Mutating a nanobody against an archease

The target is an archease from Flavobacteriaceae, possibly a single domain of it: MNIRFLAHTADVRMELEGKSLQELYTLAVKGMGEILKKDFCTQSNNFSKNVTVDIHASDYTNLLIDFLSDVLSISYVEKAIFCSVHILEFSEYNIKAEIKGSDVKMFDEEIKAVTYHEANVYKDKEDQIWKTCIIFDI

The starting binder is a nanobody of 116 residues: EVQLVESGGGLVQAGGSLRLFCAASGFTVSTSDIAWLRQAPGKRREWVALIEFIGETSYADSVKDRFTISRDNAKNTVSLQMNSLKPEDTAIYFCARLNGIDYDLWGQGTQVTVSS

In silico complex, binder last:
Amino acid sequence: MNIRFLAHTADVRMELEGKSLQELYTLAVKGMGEILKKDFCTQSNNFSKNVTVDIHASDYTNLLIDFLSDVLSISYVEKAIFCSVHILEFSEYNIKAEIKGSDVKMFDEEIKAVTYHEANVYKDKEDQIWKTCIIFDI
Amino acid sequence: EVQLVESGGGLVQAGGSLRLFCAASGFTVSTSDIAWLRQAPGKRREWVALIEFIGETSYADSVKDRFTISRDNAKNTVSLQMNSLKPEDTAIYFCARLNGIDYDLWGQGTQVTVSS
Repeated sequence: MNIRFLAHTADVRMELEGKSLQELYTLAVKGMGEILKKDFCTQSNNFSKNVTVDIHASDYTNLLIDFLSDVLSISYVEKAIFCSVHILEFSEYNIKAEIKGSDVKMFDEEIKAVTYHEANVYKDKEDQIWKTCIIFDI
Repeated sequence: EVQLVESGGGLVQAGGSLRLFCAASGFTVSTSDIAWLRQAPGKRREWVALIEFIGETSYADSVKDRFTISRDNAKNTVSLQMNSLKPEDTAIYFCARLNGIDYDLWGQGTQVTVSS
């Protein structure tokens, strides 16, 4: 009996820029929605799904990953894509937000994980822009 | 009950200075992102400066090095120090609270007029 391990070759790298940390987190949710279904969030629509999320983590980088992972999990449970973030509480250690979205019949892509691999949330001193790169395992 | 109120606007000569104040009630500025925006006659409202709850600040290129945004947690205010004023800085100045990518609370505005 042979056991083989095959290299996973598919991932998606999402680069984000935001004028504020709040904008960066909001754009991250929208960007993940774009992976799940192209153009779903870029069109202005009424969003009938509303879910409150409350995430705690040790820093802004881990917080973003855990936030996206929770939103992703809810997307699969609800069969929906979330596009809007209304922040209720935000600190370096937590985010509490209402996320809004709409039902979807079928995803274009299924995300297996929001990875911590090489994740880093930082403010670039030269251009005053918050930046990150998030790697999704497809 | 939740509001922002601007003050400190007025008439000033080019090259002069002015300090604007934004007083918050019903919430605390220390846990909020507060921005200054301005609207000149016949123009769209434009972003000027931002102070984030974590203390990070940022400025539009047109005002960088001339304007300074700061926060006084004890008075629950945000201020905008405006130096080296130019006629093109003439506008109604608004403070607003940022939530994500949207502003969910606005002041009524304060007029700044810079004469040549």

The site combines a loop carrying the target's K19 and S20, the helix that follows with L21, Q22, E23 and T26, and strand residues including I87, F90, K123, Q128 and W130. Numbering is sequential along each chain, with no antibody scheme. Every complex here is a computed model, and every outcome is a prediction drawn from it, not a measurement. Each step makes one mutation in the parent sequence, the best design so far, and is compared with that parent.

We begin in the binder's CDR3 with N99I, which is expected to hurt. The asparagine packs against the target's I87 and hydrogen bonds to its backbone. Isoleucine's side chain cannot make that bond and rests on H86 instead, while the binder's G100 loses its backbone bond to the target's Q22. Those polar losses probably explain the drop.

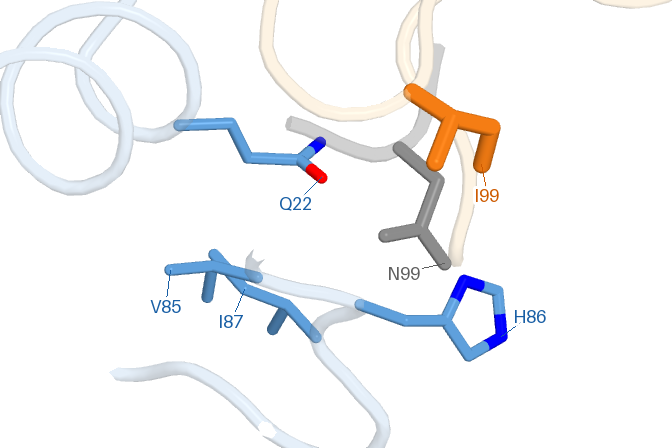
N99I near the target's H86 and I87, with the old side chain gray, the new one orange and target residues blue. The close-ups each come from a single predicted structure, whose polar contacts are dashed; the text goes by what most predictions agree on, which may be fewer bonds.

In CDR1, D33N scores far below the parent sequence. The aspartate packs on the target's Q22 and hydrogen bonds to it, but with asparagine the model finds no reliable placement for the binder. The two residues are nearly the same shape, so the carboxylate itself may be what matters.

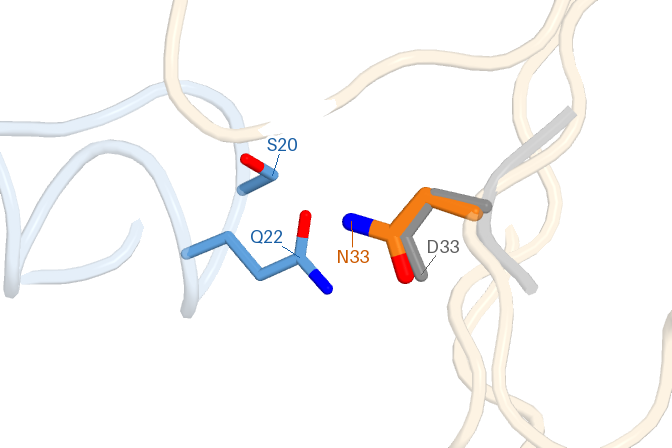
D33N beside the target's S20 and Q22.

L98Y, in CDR3, comes out behind in the prediction. Leucine only grazes the target's S20 and Q22, whereas tyrosine packs on K19 and E23 and hydrogen bonds to E23. Elsewhere some contacts form and others go, including the bond from the binder's N99 to the target's I87 backbone. The rearrangement may cost more than the tyrosine earns.

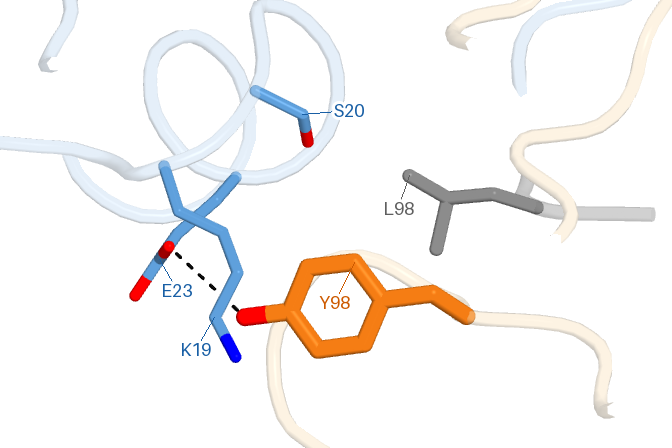
L98Y with the target's K19, S20 and E23.

G100N, also in CDR3, is predicted to bind more tightly and becomes the parent sequence. Glycine's backbone bond to the target's Q22 goes, and asparagine merely brushes E23, T26 and K30, but the whole binder shifts. Its D33 gains a hydrogen bond to S20, F53 packs on I87, and I54 packs on L21. In exchange, the binder's E52 loses its salt bridge to K123, F53 leaves S91, and N99 releases the I87 backbone. The benefit seems to come from this reseating more than from asparagine's own contacts.

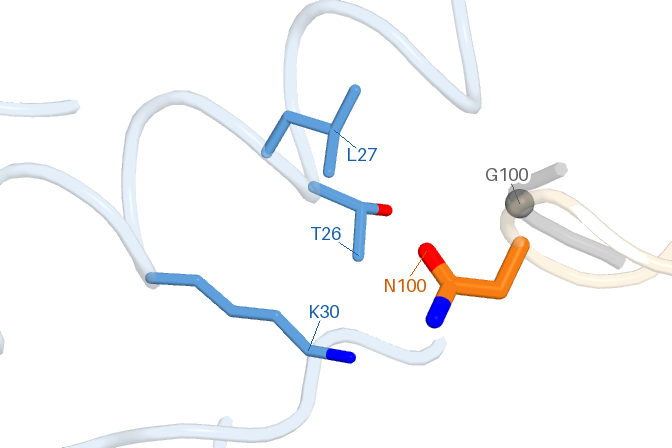
G100N near the target's T26, L27 and K30, with the old binder laid onto the new pose.

Moving to CDR2, E56Y is expected to be a much weaker binder. The glutamate forms a salt bridge with the target's K123 and packs on W130, and tyrosine keeps only the packing. The binder's E52 regains its bridge to K123, but I54 loses L21 and Y59 loses its backbone bond to Q128. Apparently a neighboring acid cannot stand in for this one.

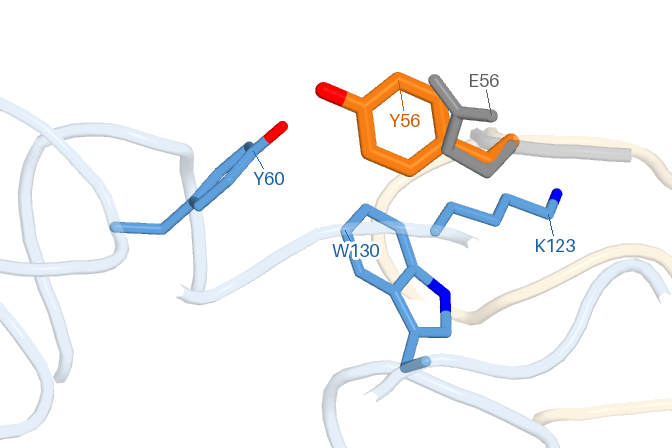
E56Y among the target's Y60, K123 and W130.

E56W, too, falls far behind in the prediction, this time without a trustworthy pose. Tryptophan might seem a natural partner for the target's W130, but it is bulky and, like tyrosine, has no charge to offer K123.

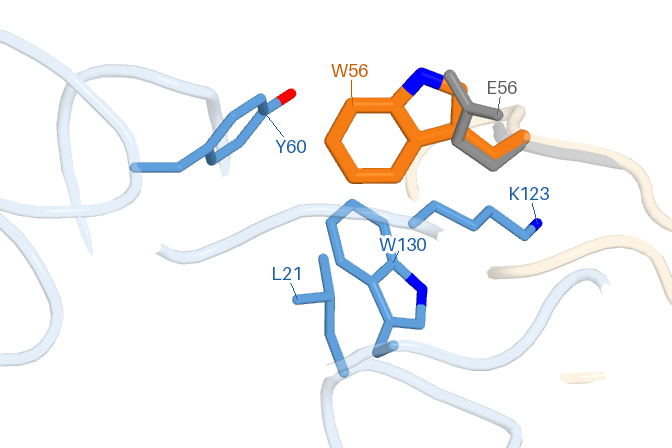
E56W with the target's L21, Y60, K123 and W130.

Nearby in CDR2, E52L is expected to hurt badly. This glutamate packs on the target's S20 and W130 and accepts hydrogen bonds from W130 and the L21 backbone. With leucine the placement becomes uncertain, plausibly because a hydrocarbon side chain leaves both donors without their partner.

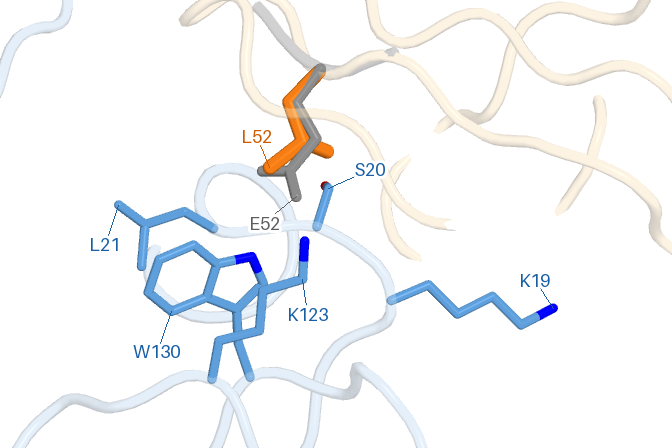
E52L near the target's S20, L21 and W130, with the variant laid onto the earlier design's pose.

N100Q scores about level with the parent sequence, so asparagine stays. Longer by one carbon, glutamine turns a glancing approach into packing on the target's T26 and a hydrogen bond to K30. These added contacts bring no clear predicted gain, perhaps because bonds to a flexible lysine compete with water.

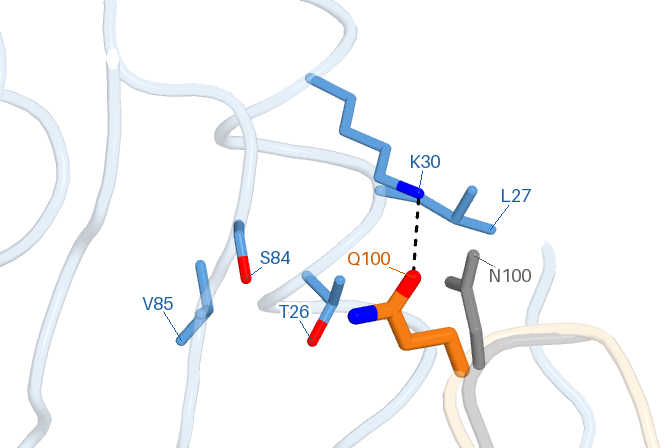
N100Q beside the target's T26 and K30.

F53Y, in CDR2, is predicted to bind far more weakly. Phenylalanine lies against the target's strand at I87, E89 and F90, and one added hydroxyl leaves the model unsure where the binder sits. The ring's tip may have no room, or no partner, for a polar group.

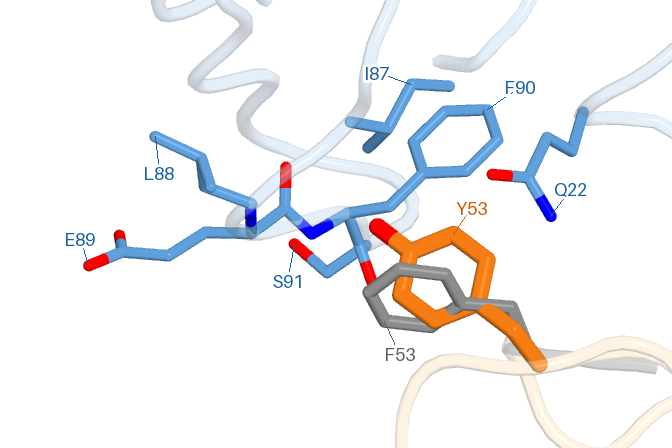
F53Y against the target's I87, E89 and F90, with the variant laid onto the earlier design's pose.

Further along CDR2, S58N comes out far behind in the prediction. Serine hydrogen bonds to the target's K123 and packs on Q128, while the asparagine variant has no dependable pose. Both can hydrogen bond, which suggests that serine's small size and short reach matter.

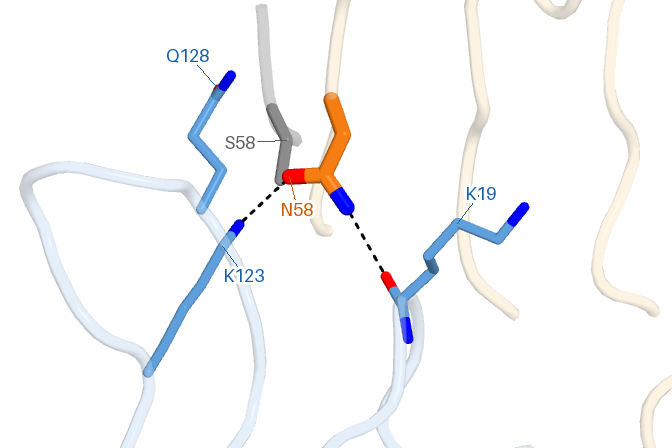
S58N near the target's K123 and Q128.

Back in CDR3, Y103K scores far below the parent sequence. The tyrosine makes only marginal contact with the target's K19, so the contacts do not explain why the modeled complex becomes unreliable. The two lysines might repel, or the ring might support the binder's own loop.

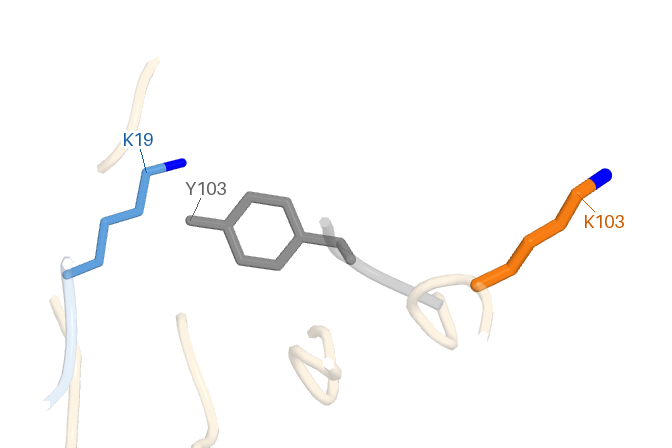
Y103K near the target's K19, with the variant laid onto the earlier design's pose.

D33Y is expected to be a far weaker binder. In the current parent, the aspartate hydrogen bonds to the target's S20 and Q22 and packs on S20. Tyrosine yields no convincing complex. Crowding could contribute, but since asparagine also fares poorly, the common cause is more likely the missing carboxylate.

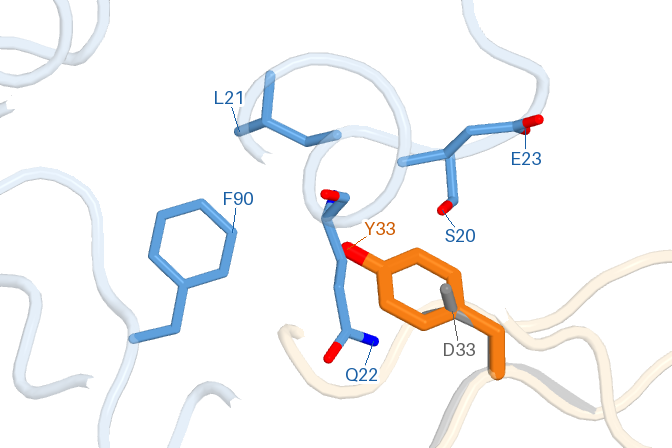
D33Y beside the target's S20 and Q22, with the variant laid onto the earlier design's pose.

With L98V, predicted binding is much weaker. Leucine now packs on the target's K19, and the valine variant cannot be placed with confidence. Valine may be too short to reach the lysine, or its branching near the backbone may disturb CDR3.

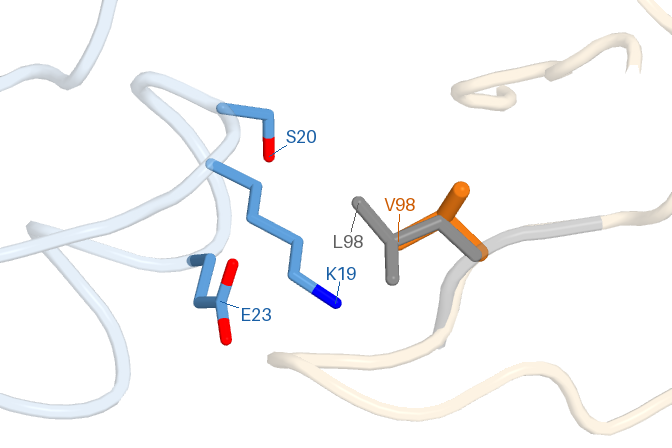
L98V near the target's K19 and E23, with the variant laid onto the earlier design's pose.

L98Y, now made alongside N100, comes out ahead in the prediction and joins the parent sequence. Tyrosine keeps leucine's packing on the target's K19 and adds packing and a hydrogen bond to E23, although the binder's I101 stops packing on E23 and L27. The tyrosine's partners are the same as when this mutation scored below its parent, and the only sequence difference is G100N. Perhaps the shifted binder, having already given up N99's bond to I87, can take the ring at less cost.

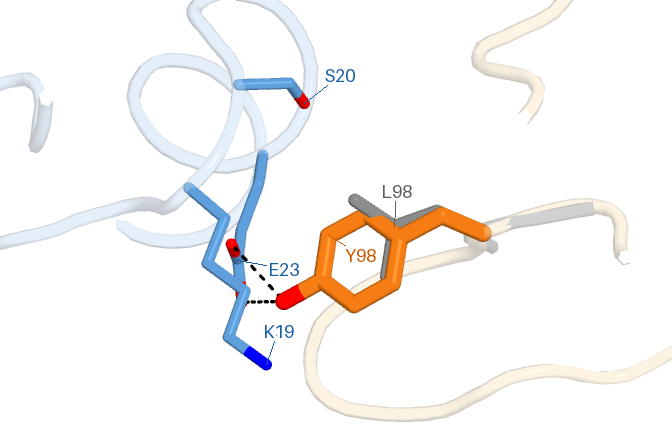
L98Y with the target's K19, S20 and E23.

E56L is expected to hurt severely. Leucine is close to glutamate in size but cannot form the salt bridge to the target's K123, and no credible pose emerges. Taken with tyrosine and tryptophan, this points to lost charge more than excess bulk.

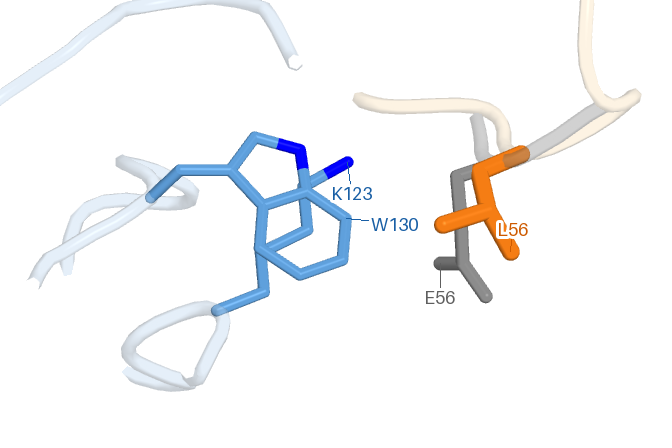
E56L beside the target's K123 and W130.

I101V, in CDR3, leaves the prediction essentially unchanged, and isoleucine is kept. Both residues hydrogen bond to the target's E23 through their own backbone, which presumably explains why trimming a carbon from the side chain matters so little.

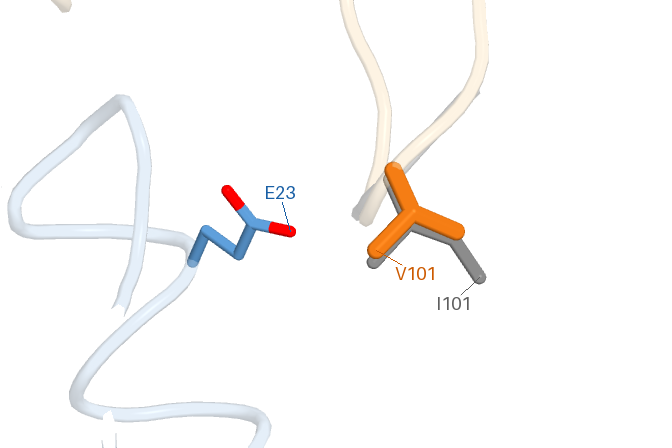
I101V next to the target's E23.

Y98Q is predicted to bind much more weakly. Tyrosine packs on the target's K19 and E23 and hydrogen bonds to E23, whereas glutamine leaves the pose in doubt. An amide could donate a hydrogen bond, but it probably lacks the ring's reach and broad packing surface.

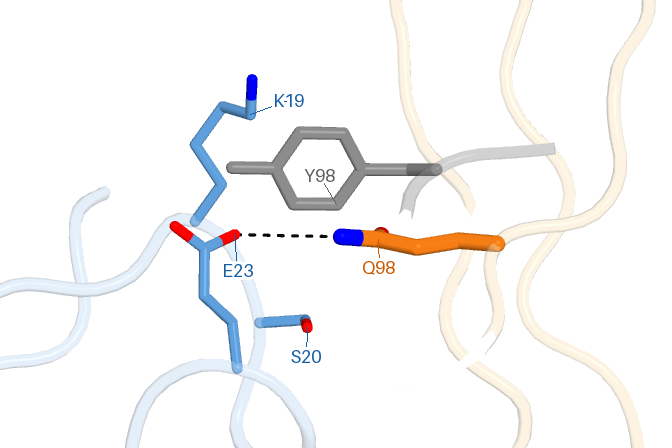
Y98Q with the target's K19, S20 and E23.

The best design carries G100N and L98Y, scores far above the start, and has a confidently predicted interface: EVQLVESGGGLVQAGGSLRLFCAASGFTVSTSDIAWLRQAPGKRREWVALIEFIGETSYADSVKDRFTISRDNAKNTVSLQMNSLKPEDTAIYFCARYNNIDYDLWGQGTQVTVSS

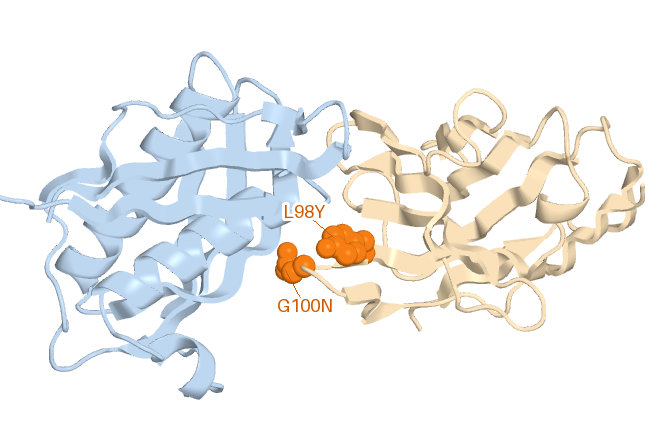
The final complex, with the target pale blue, the binder pale orange and side chains that differ from the start as orange spheres.

So what does this target want? The predictions favor acids at three binder positions: D33 for the target's S20 and Q22, E52 for W130 and the L21 backbone, and E56 for K123. Beside them they favor an unadorned phenylalanine at 53, against I87, E89 and F90, and a small serine at 58, by K123 and Q128. The binder's I54 covers a hydrophobic patch of L21, Y60, F90 and W130, and its T57 and Y59 add backbone bonds to K123 and Q128, though none of these three is mutated here.

In CDR3, the predictions favor an amide at 100, by the target's T26, and tyrosine at 98, across K19 and E23, with the tyrosine helping only after G100N. Position 101 takes isoleucine or valine. They argue against neutralizing the acids, adding a hydroxyl at 53, enlarging 58, or putting valine or glutamine at 98, isoleucine at 99 or lysine at 103. And they favor judging each side chain in its current pose, since the same mutation can be expected to hurt in one parent and help in the next.